# Minibinder variants against a DUF7344 domain protein

The target is a DUF7344 domain-containing protein from Halomicroarcula laminariae, and the sequence used may represent just one domain. The binding site is mostly helical, with some loop and strand residues alongside.

Target sequence: MTDQAIGYGPLFSVLAHPRRRALVVLLAIAPEGSLDLATAAHVLAVLEDGSGVSTKQVRNVRTSLKRSHQAPLQTADIVEYGTSRLERGPRFGAAVRAIAHAAEKPQTQQ

Starting binder, 66 residues: MSEELKKAVKAVLKNFKNENKIEALERAIKYLEKKKGKLTKKEKKRLKFLKSVKESVKEIIEKGLN

Here is the predicted structure of the unmutated complex.
Amino acid sequence: MTDQAIGYGPLFSVLAHPRRRALVVLLAIAPEGSLDLATAAHVLAVLEDGSGVSTKQVRNVRTSLKRSHQAPLQTADIVEYGTSRLERGPRFGAAVRAIAHAAEKPQTQQ
Amino acid sequence: MSEELKKAVKAVLKNFKNENKIEALERAIKYLEKKKGKLTKKEKKRLKFLKSVKESVKEIIEKGLN
């Protein structure tokens, strides 16, 4: 028995991770629709750690973006990875809408 | 920024517990600004992007603290 909702399943599953959602939002802010990987890692580290960002933390995030997040984001067509740059993939708009829709849920708990 | 993007930024900010995001972004900006005249084209783009992110975060925090 095979689930036929493949296009929706990968999108929701991939976007369950907060770092991946943050990355999508950063790429949406980027004026040229692309973002250098080192810059993305730096800003993600800032958003996650807050008090000051060490070179080690930025490197750890950059490694994670390549080792943990690249395959899911590329397989779902949300983000395209180049050697040192990230680009919007064919399903990028759907990803942004999915993130925005989660914010509109009327049942959000405080 | 578009209404859809504002909602997405707000959703992302709610998931991070860092309360000093603006200060941390300002530190990164200040570091690059201290390198005046030494910035590569990539570093100039990074500085511009950091400022854009800071302004987006400020807009959401100032308007949408619900």
């Amino acid at each position: 028995m095979t689930d036929q909702a493949i296009g929706y399943g990968p999108l929701f599953s991939v976007l369950a991770h907060p770092r991946r959602r943050a990355l999508v939002v950063l790429l949406a802010i980027a004026p040229e629709g692309s973002l250098d990987l080192a810059t993305a890692a730096h800003v993600l580290a800032v958003l996650e750690d807050g008090s000051g960002v060490s070179t080690k933390q930025v490197r750890n995030v950059r490694t994670s973006l390549k080792r943990s997040h690249q395959a899911p984001l590329q397989t779902a067509d949300i983000v395209e990875y180049g050697t040192s740059r990230l680009e919007r993939g064919p399903r990028f708009g759907a990803a942004v809408r999915a993130i925005a829709h989660a914010a509109e849920k009327p049942q959000t708990q405080q | 920024m578009s209404e859809e993007l504002k909602k997405a930024v707000k959703a992302v900010l709610k998931n991070f517990k860092n309360e000093n995001k603006i200060e941390a972004l300002e530190r990164a900006i200040k570091y690059l600004e201290k390198k005046k005249g030494k910035l590569t084209k990539k570093e100039k783009k990074r500085l511009k992007f950091l400022k854009s992110v800071k302004e987006s975060v400020k807009e959401i925090i100032e308007k949408g603290l619900n």

All structures and binding effects here are computed estimates that only experiments could confirm. Every edit is in the binder. Each variant is built on and compared with the current lead, initially the starting design.

## p.Leu13Lys + p.Phe16Leu

With p.Leu13Lys + p.Phe16Leu, predicted affinity for the target falls sharply. The variant has no reliable pose. In the lead, Leu13 in helix 1 grazes target Leu47, and Phe16 in the following loop packs against target Ala22, Leu47 and Glu48. A charge beside this largely nonpolar patch may be costly, but the two edits cannot be separated.

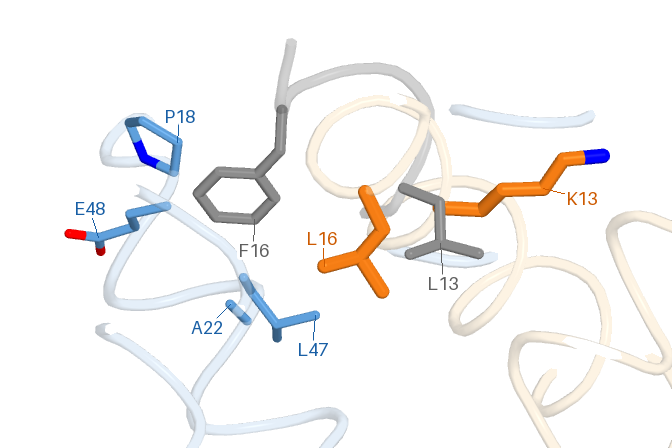
Close-up of p.Leu13Lys + p.Phe16Leu laid onto the lead's pose, with old side chains gray, new ones orange and target Pro18, Ala22, Leu47 and Glu48 blue. These views use one predicted model apiece and draw its polar contacts as dashes; only those that persist from model to model count as bonds in the text.

## p.Leu5Gln + p.Val12Ile

In the event of p.Leu5Gln + p.Val12Ile, affinity will probably stay put. In helix 1, Gln5 trades packing on target Ala28 for a hydrogen bond to its backbone. Ile12 meets target Arg21, Ala22 and Val25 just as valine does, so an extra methyl group seems to fit. The lead is unchanged.

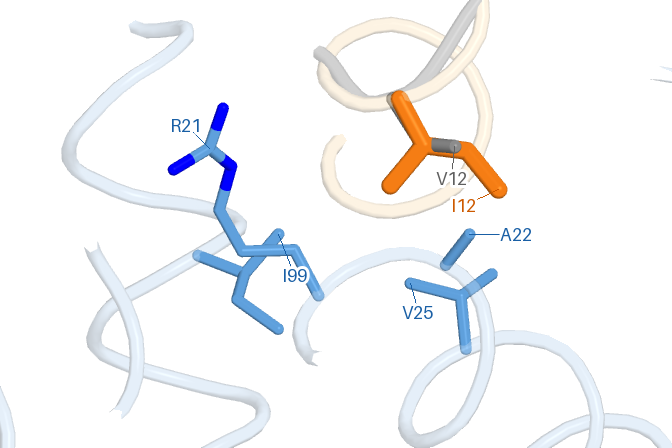
p.Val12Ile with target Arg21, Ala22, Val25 and Ile99.

## p.Asn20Thr + p.Lys21Val + p.Leu25Tyr + p.Phe49Met

For p.Asn20Thr + p.Lys21Val + p.Leu25Tyr + p.Phe49Met, predicted binding is much lower. The binder shifts position. Phe49 in helix 3 sits among target Leu26, Ile29, Ala30, Leu35, Thr39 and Val43, whereas Met49 keeps only Thr39. In helix 2, position 25 moves from target Val46 to Val43, and Thr20 and Val21 merely brush target Leu47. Losing the ring from its hydrophobic pocket is a plausible cause, though not an isolated one.

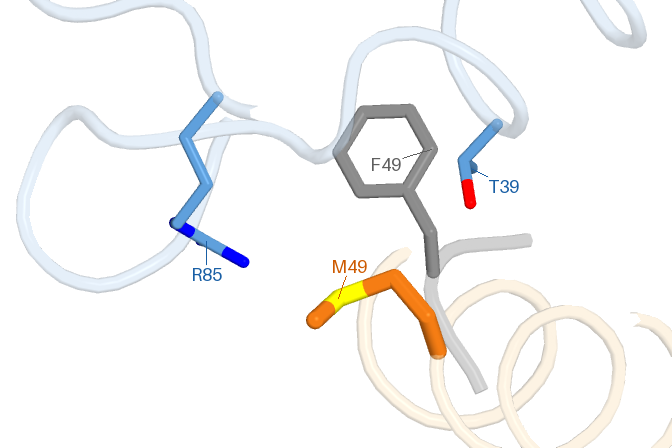
p.Phe49Met with target Thr39 and Arg85, the old binder laid onto the new pose.

## p.Ala8Leu + p.Phe16Ile + p.Ala24Val + p.Phe49Trp

As for p.Ala8Leu + p.Phe16Ile + p.Ala24Val + p.Phe49Trp, this binder is predicted to hold the target far more loosely. No dependable pose emerges. Three edits add bulk at existing contacts: Ala8 against target Ile99 and Ala100, Ala24 against target Gly50, and Phe49 in its pocket. Crowding at any of these could keep the helices from seating.

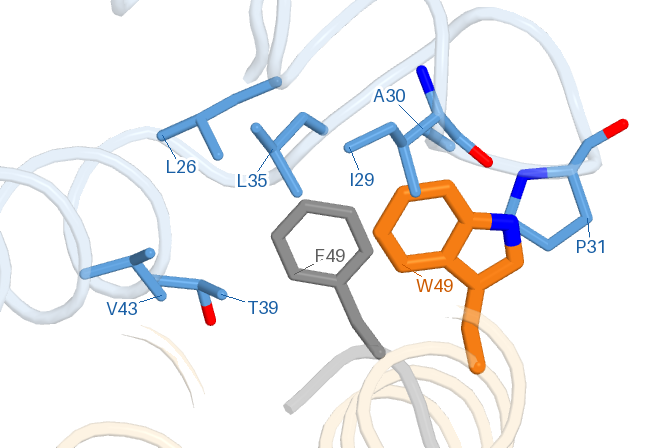
p.Phe49Trp laid onto the lead's pose, with target Leu26, Ile29, Ala30, Leu35, Thr39 and Val43.

## p.Glu4Gln + p.Ala11Ile + p.Phe49Leu + p.Leu50Met

The p.Glu4Gln + p.Ala11Ile + p.Phe49Leu + p.Leu50Met mutant is expected to bind less avidly than the current lead. Leu49 stays in the pocket but no longer reaches target Leu26 or Ile29, and Gln4 loosens the packing on target Val96 and Arg97. Ile11 adds a contact with target Ile99, and Met50 settles against target Val43. These gains apparently fail to offset the losses.

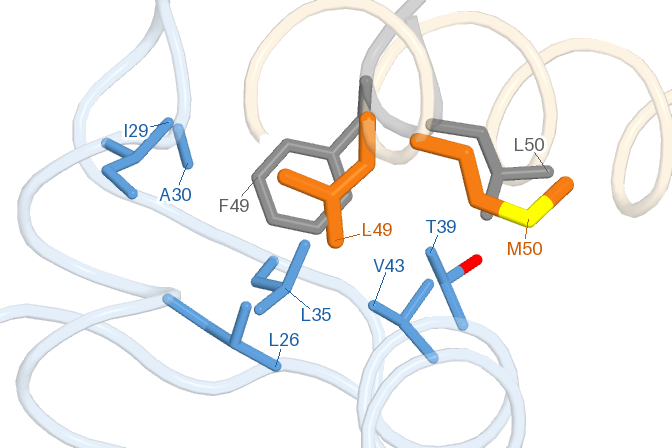
p.Phe49Leu + p.Leu50Met with target Leu26, Ile29, Ala30, Leu35, Thr39 and Val43.

## p.Leu13Asp + p.Lys21Arg

As far as predicted binding goes, p.Leu13Asp + p.Lys21Arg is detrimental. Arg21 in the binder packs on target Leu47 as lysine does, while Asp13 loses leucine's light touch on that residue. So small a contact change explains little. Charge at position 13 might instead disturb the binder's own packing.

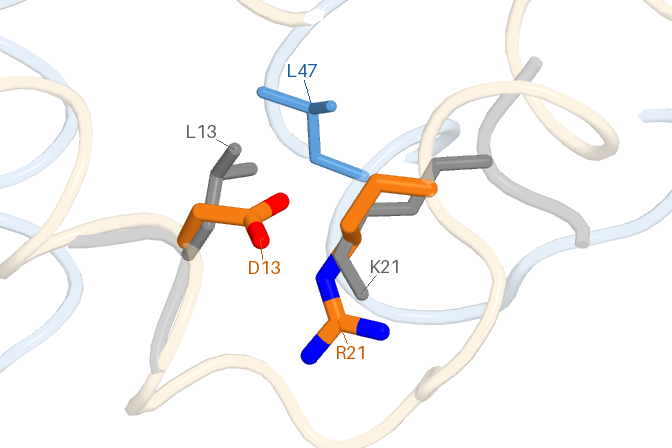
p.Leu13Asp + p.Lys21Arg with target Leu47.

## p.Lys7Arg + p.Ser52Ile

Through p.Lys7Arg + p.Ser52Ile, the binder's predicted affinity rises. Arg7 in helix 1 preserves the packing on target Ala100 and the salt bridge with target Glu104. In helix 3, Ser52 only skims target Ile29, whereas Ile52 packs against target Pro31, plausibly burying more nonpolar surface. Binder Asn15 also gains a hydrogen bond to target Arg21. Both edits carry forward into the new lead.

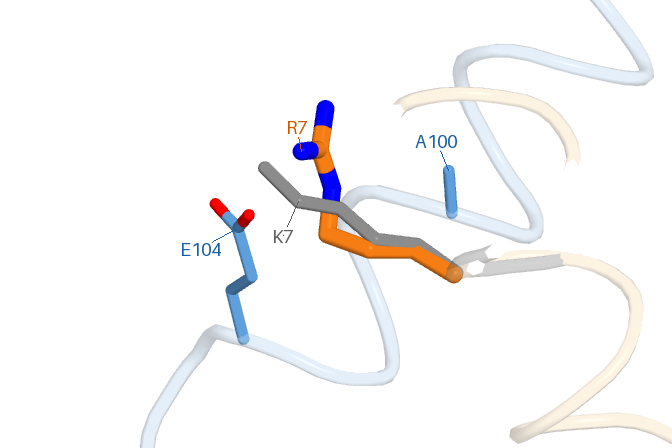
p.Lys7Arg with target Ala100 and Glu104.

## p.Ala11Gly + p.Lys42Leu

With p.Ala11Gly + p.Lys42Leu, affinity will probably stay where it is. Position 11 touches the target only lightly either way, near target Ala103. Leu42 in helix 3 packs against target Asp36, where lysine has no lasting contact, but a carboxylate offers leucine little. The Asn15 hydrogen bond disappears, and neither edit is kept.

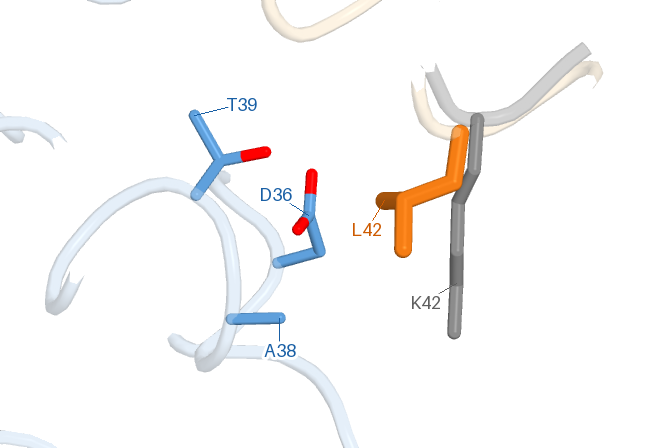
p.Lys42Leu with target Asp36, Ala38 and Thr39.

## p.Arg7Lys + p.Asn15Ile

For p.Arg7Lys + p.Asn15Ile, computed binding is steady. Lys7 still pairs with target Glu104, suggesting that either positive side chain serves and that Ile52 may account for the earlier gain. Ile15 stays against target Pro18 and replaces the hydrogen bond to target Arg21 with packing. The current lead stands.

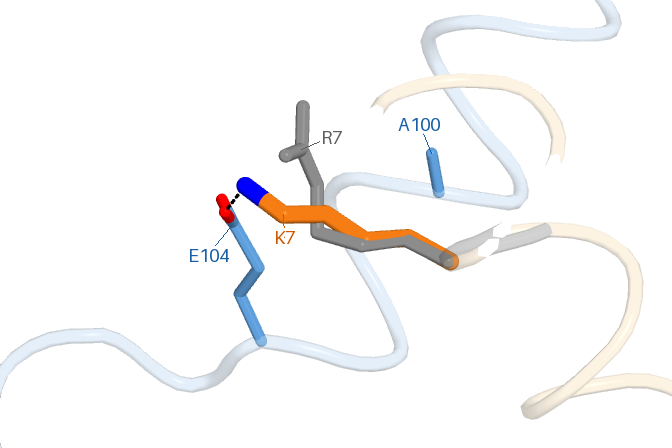
p.Arg7Lys with target Ala100 and Glu104.

## p.Lys14Leu + p.Phe16Asp + p.Arg46Leu + p.Ser56Pro

With p.Lys14Leu + p.Phe16Asp + p.Arg46Leu + p.Ser56Pro, the binder should hold the target much as the current lead does. Position 14 remains out of contact, and Asp16 gives up all the ring's packing. Leu46 in helix 3 keeps target His42 but loses the hydrogen bond to target Thr39. Pro56 packs on target Ile29, and binder Val9, Leu13 and Ala24 gain contacts that may compensate. Neither Phe16 nor Arg46 appears indispensable, but the edits are dropped.

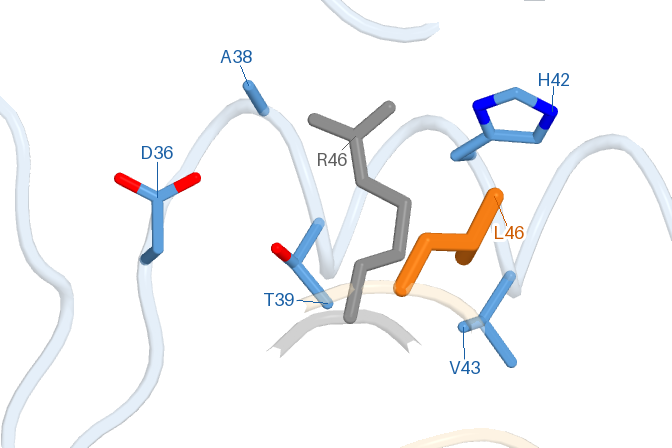
p.Arg46Leu with target Asp36, Ala38, Thr39, His42 and Val43.

## p.Phe16Ile + p.Ser56Ala

The p.Phe16Ile + p.Ser56Ala mutant is predicted to bind more avidly than the current lead. Ile16 keeps only target Leu47, but nearby binder Asn18 gains a hydrogen bond to that residue's backbone, and binder Ala24 reaches target Val46. The smaller side chain may let the loop settle closer. Ala56 skims target Ile29 as serine does and may help by stabilizing helix 3. This variant becomes the lead.

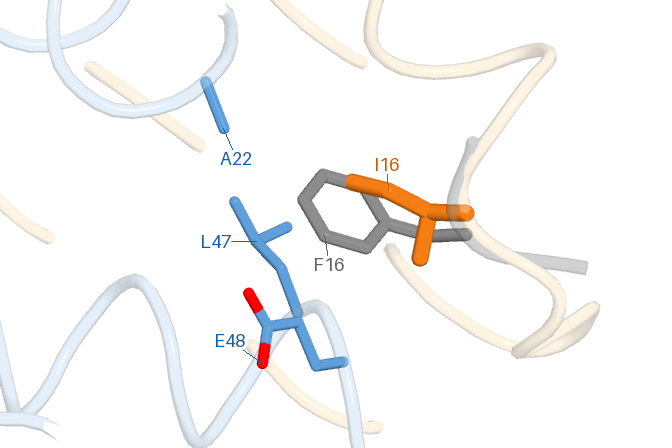
p.Phe16Ile with target Ala22, Leu47 and Glu48.

## p.Arg46Ala + p.Phe49Lys

In terms of predicted binding, p.Arg46Ala + p.Phe49Lys is highly detrimental. The model cannot place the binder with confidence. Alanine removes the side chain that bonds to target Thr39, and lysine puts a charge where Phe49 fills a hydrophobic pocket. Since Arg46 has already been replaced without net loss, Lys49 is the likelier cause.

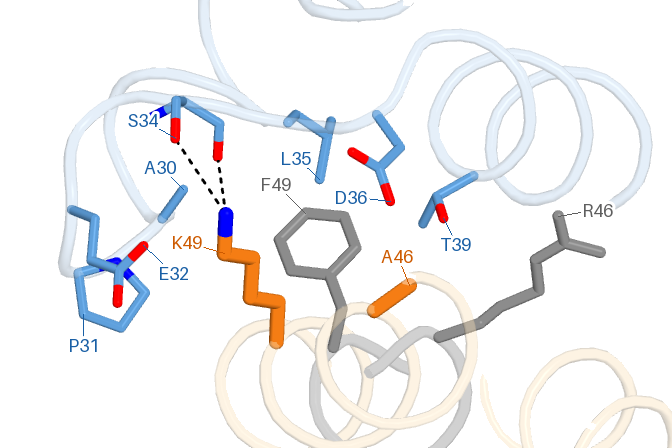
p.Arg46Ala + p.Phe49Lys with target Ala30, Pro31, Glu32, Leu35, Asp36 and Thr39.

## p.Leu5Met + p.Val12Phe + p.Ala24Leu + p.Lys45Arg

When p.Leu5Met + p.Val12Phe + p.Ala24Leu + p.Lys45Arg is introduced, predicted affinity falls steeply. Met5 retains target Ala28, and position 45 has no stable contact before or after. Phe12 swaps target Arg21 for Leu47, while Leu24 loses target Val46. Binder Arg7 and Ala8 also lose packing, and the Asn18 hydrogen bond goes. Bulk at 12 or 24 may wedge the surfaces apart.

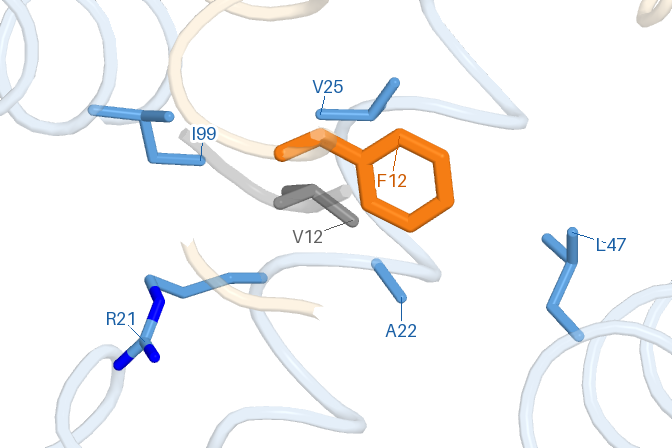
p.Val12Phe with target Arg21, Ala22, Val25, Leu47 and Ile99.

## p.Glu4Ala + p.Lys21Met

In the event of p.Glu4Ala + p.Lys21Met, affinity will probably decrease. Glu4 lies against target Arg97, a natural partner for an acidic side chain, whereas Ala4 only brushes target Val96 and Ala100. Met21 packs more firmly on target Leu47, but binder Ala24 loses target Val46. Both variants that neutralize position 4 fare worse, hinting that its charge helps.

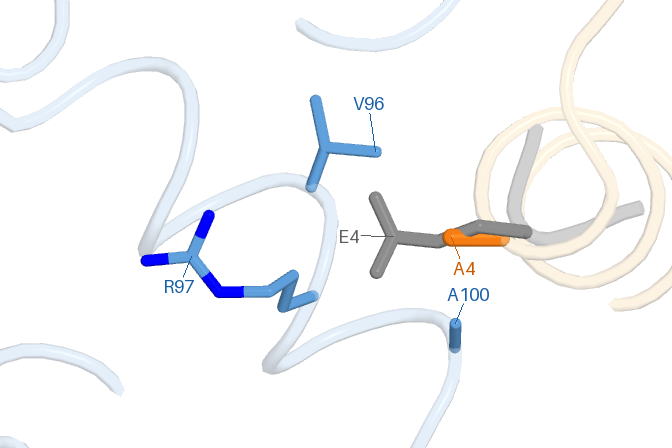
p.Glu4Ala with target Val96, Arg97 and Ala100.

## p.Arg7Gln + p.Leu50Arg

For p.Arg7Gln + p.Leu50Arg, modelled binding is far lower. Gln7 keeps target Ala100 but cannot form the salt bridge with target Glu104. Arg50 abandons leucine's packing on target Val43 and just grazes target His42, while neighbouring binder Arg46 loses target Thr39. Either the missing ion pair or the new charge beside a nonpolar surface could be responsible.

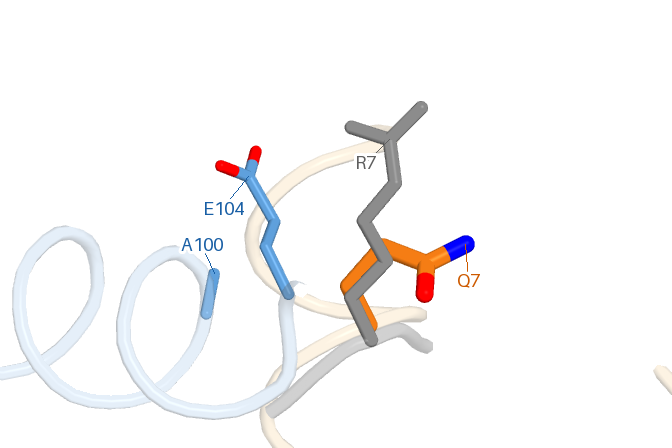
p.Arg7Gln with target Ala100 and Glu104.

## p.Arg27Leu + p.Arg46Leu

Given p.Arg27Leu + p.Arg46Leu, the binder is expected to grip the target much more loosely. Arg27 in helix 2 hydrogen-bonds to the backbone of target Gly50, which a leucine side chain cannot do. The binder moves, with Leu27 landing on target His42, Val43 and Val46, and Leu46 on target Ile29. Because Leu46 is tolerated in an earlier variant, suspicion falls on position 27, where leucine may favor a different placement.

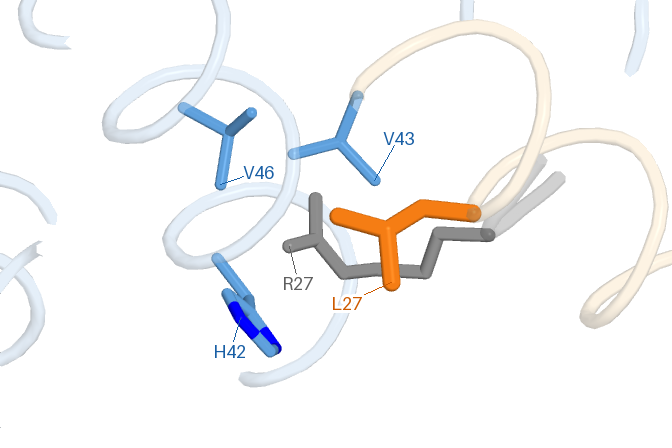
p.Arg27Leu with target His42, Val43 and Val46, the old binder laid onto the new pose.

## p.Asn15Ser + p.Lys21Pro + p.Lys42Gln + p.Arg46Ala

The p.Asn15Ser + p.Lys21Pro + p.Lys42Gln + p.Arg46Ala mutant is expected to bind more avidly than the current lead. Gln42 gains packing on target Ala38. Ala46 gives up target Thr39 but keeps His42, and binder Leu50 now reaches target Val46. Ser15 and Pro21 make only light contacts, though proline may steady the start of helix 2. Removing three positive charges could also ease repulsion within this lysine-rich binder. No edit can be credited alone, and all four enter the lead.

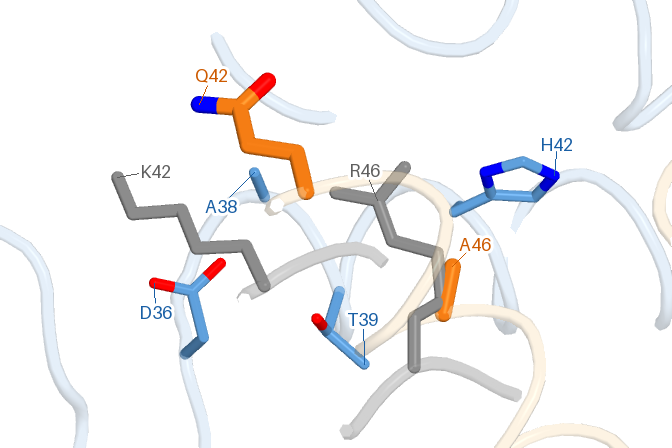
p.Lys42Gln + p.Arg46Ala with target Asp36, Ala38, Thr39 and His42.

## p.Val9Ile + p.Lys45Thr

As far as predicted binding goes, p.Val9Ile + p.Lys45Thr is neutral. Ile9 in helix 1 keeps target Val25 and extends to Ile29. Thr45 still skims target Thr39 but loses lysine's faint contact with target Asp36. These small changes seem to matter little, and the lead stays as it is.

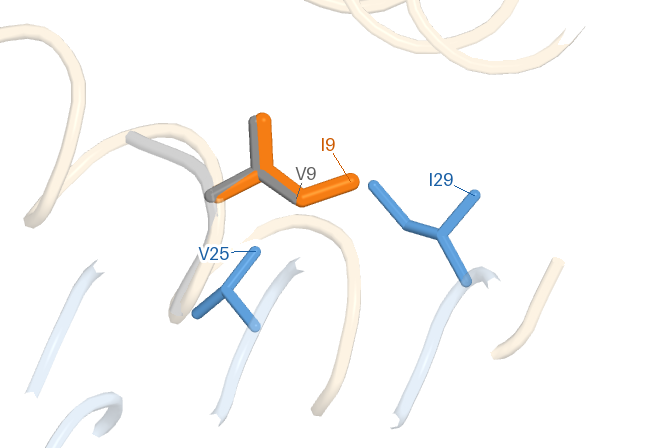
p.Val9Ile with target Val25 and Ile29.

## The overall best design

The best design carries p.Lys7Arg + p.Asn15Ser + p.Phe16Ile + p.Lys21Pro + p.Lys42Gln + p.Arg46Ala + p.Ser52Ile + p.Ser56Ala. It is predicted to bind far better than the starting design, and its modelled interface is confident.

Final sequence: MSEELKRAVKAVLKSIKNENPIEALERAIKYLEKKKGKLTKQEKKALKFLKIVKEAVKEIIEKGLN

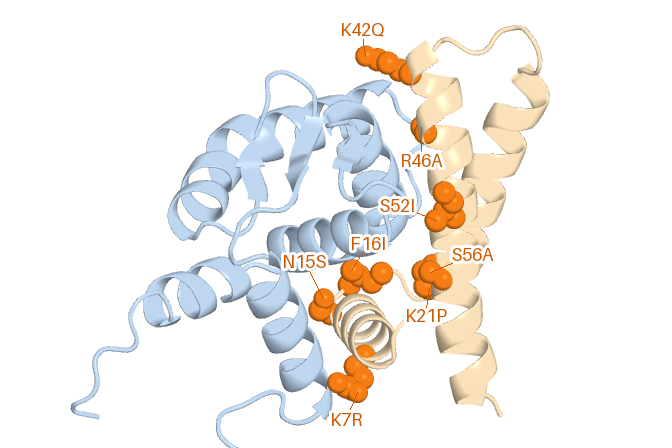
The whole final complex, with the target pale blue, the binder pale orange and side chains that differ from the start as orange spheres.

## What the target wants from a binder

Since every variant combines edits, these preferences are inferences. The predictions favor a hydrophobic anchor in helix 3, with Phe49 filling the pocket formed by target Leu26, Ile29, Ala30, Leu35, Thr39 and Val43. Around it, Leu50 and Val53 cover target Val43, and Ile52 meets target Pro31.

On helix 1, they favor a compact nonpolar face of Ala8, Val9 and Val12, with room for isoleucine at 9 or 12. Glu4 suits target Arg97, and arginine or lysine at 7 pairs with target Glu104. In the loop and helix 2, Ile16 and Leu25 pack on target Leu47, Ala24 fits against target Gly50, and Asn18 and Arg27 hydrogen-bond to the target backbone. Positions 42 and 46 can do without a positive charge.

The predictions argue against replacing Phe49 or Arg27, enlarging 8 or 24, placing an aromatic ring at 12, charging 13 or 50, and neutralizing 4 or 7.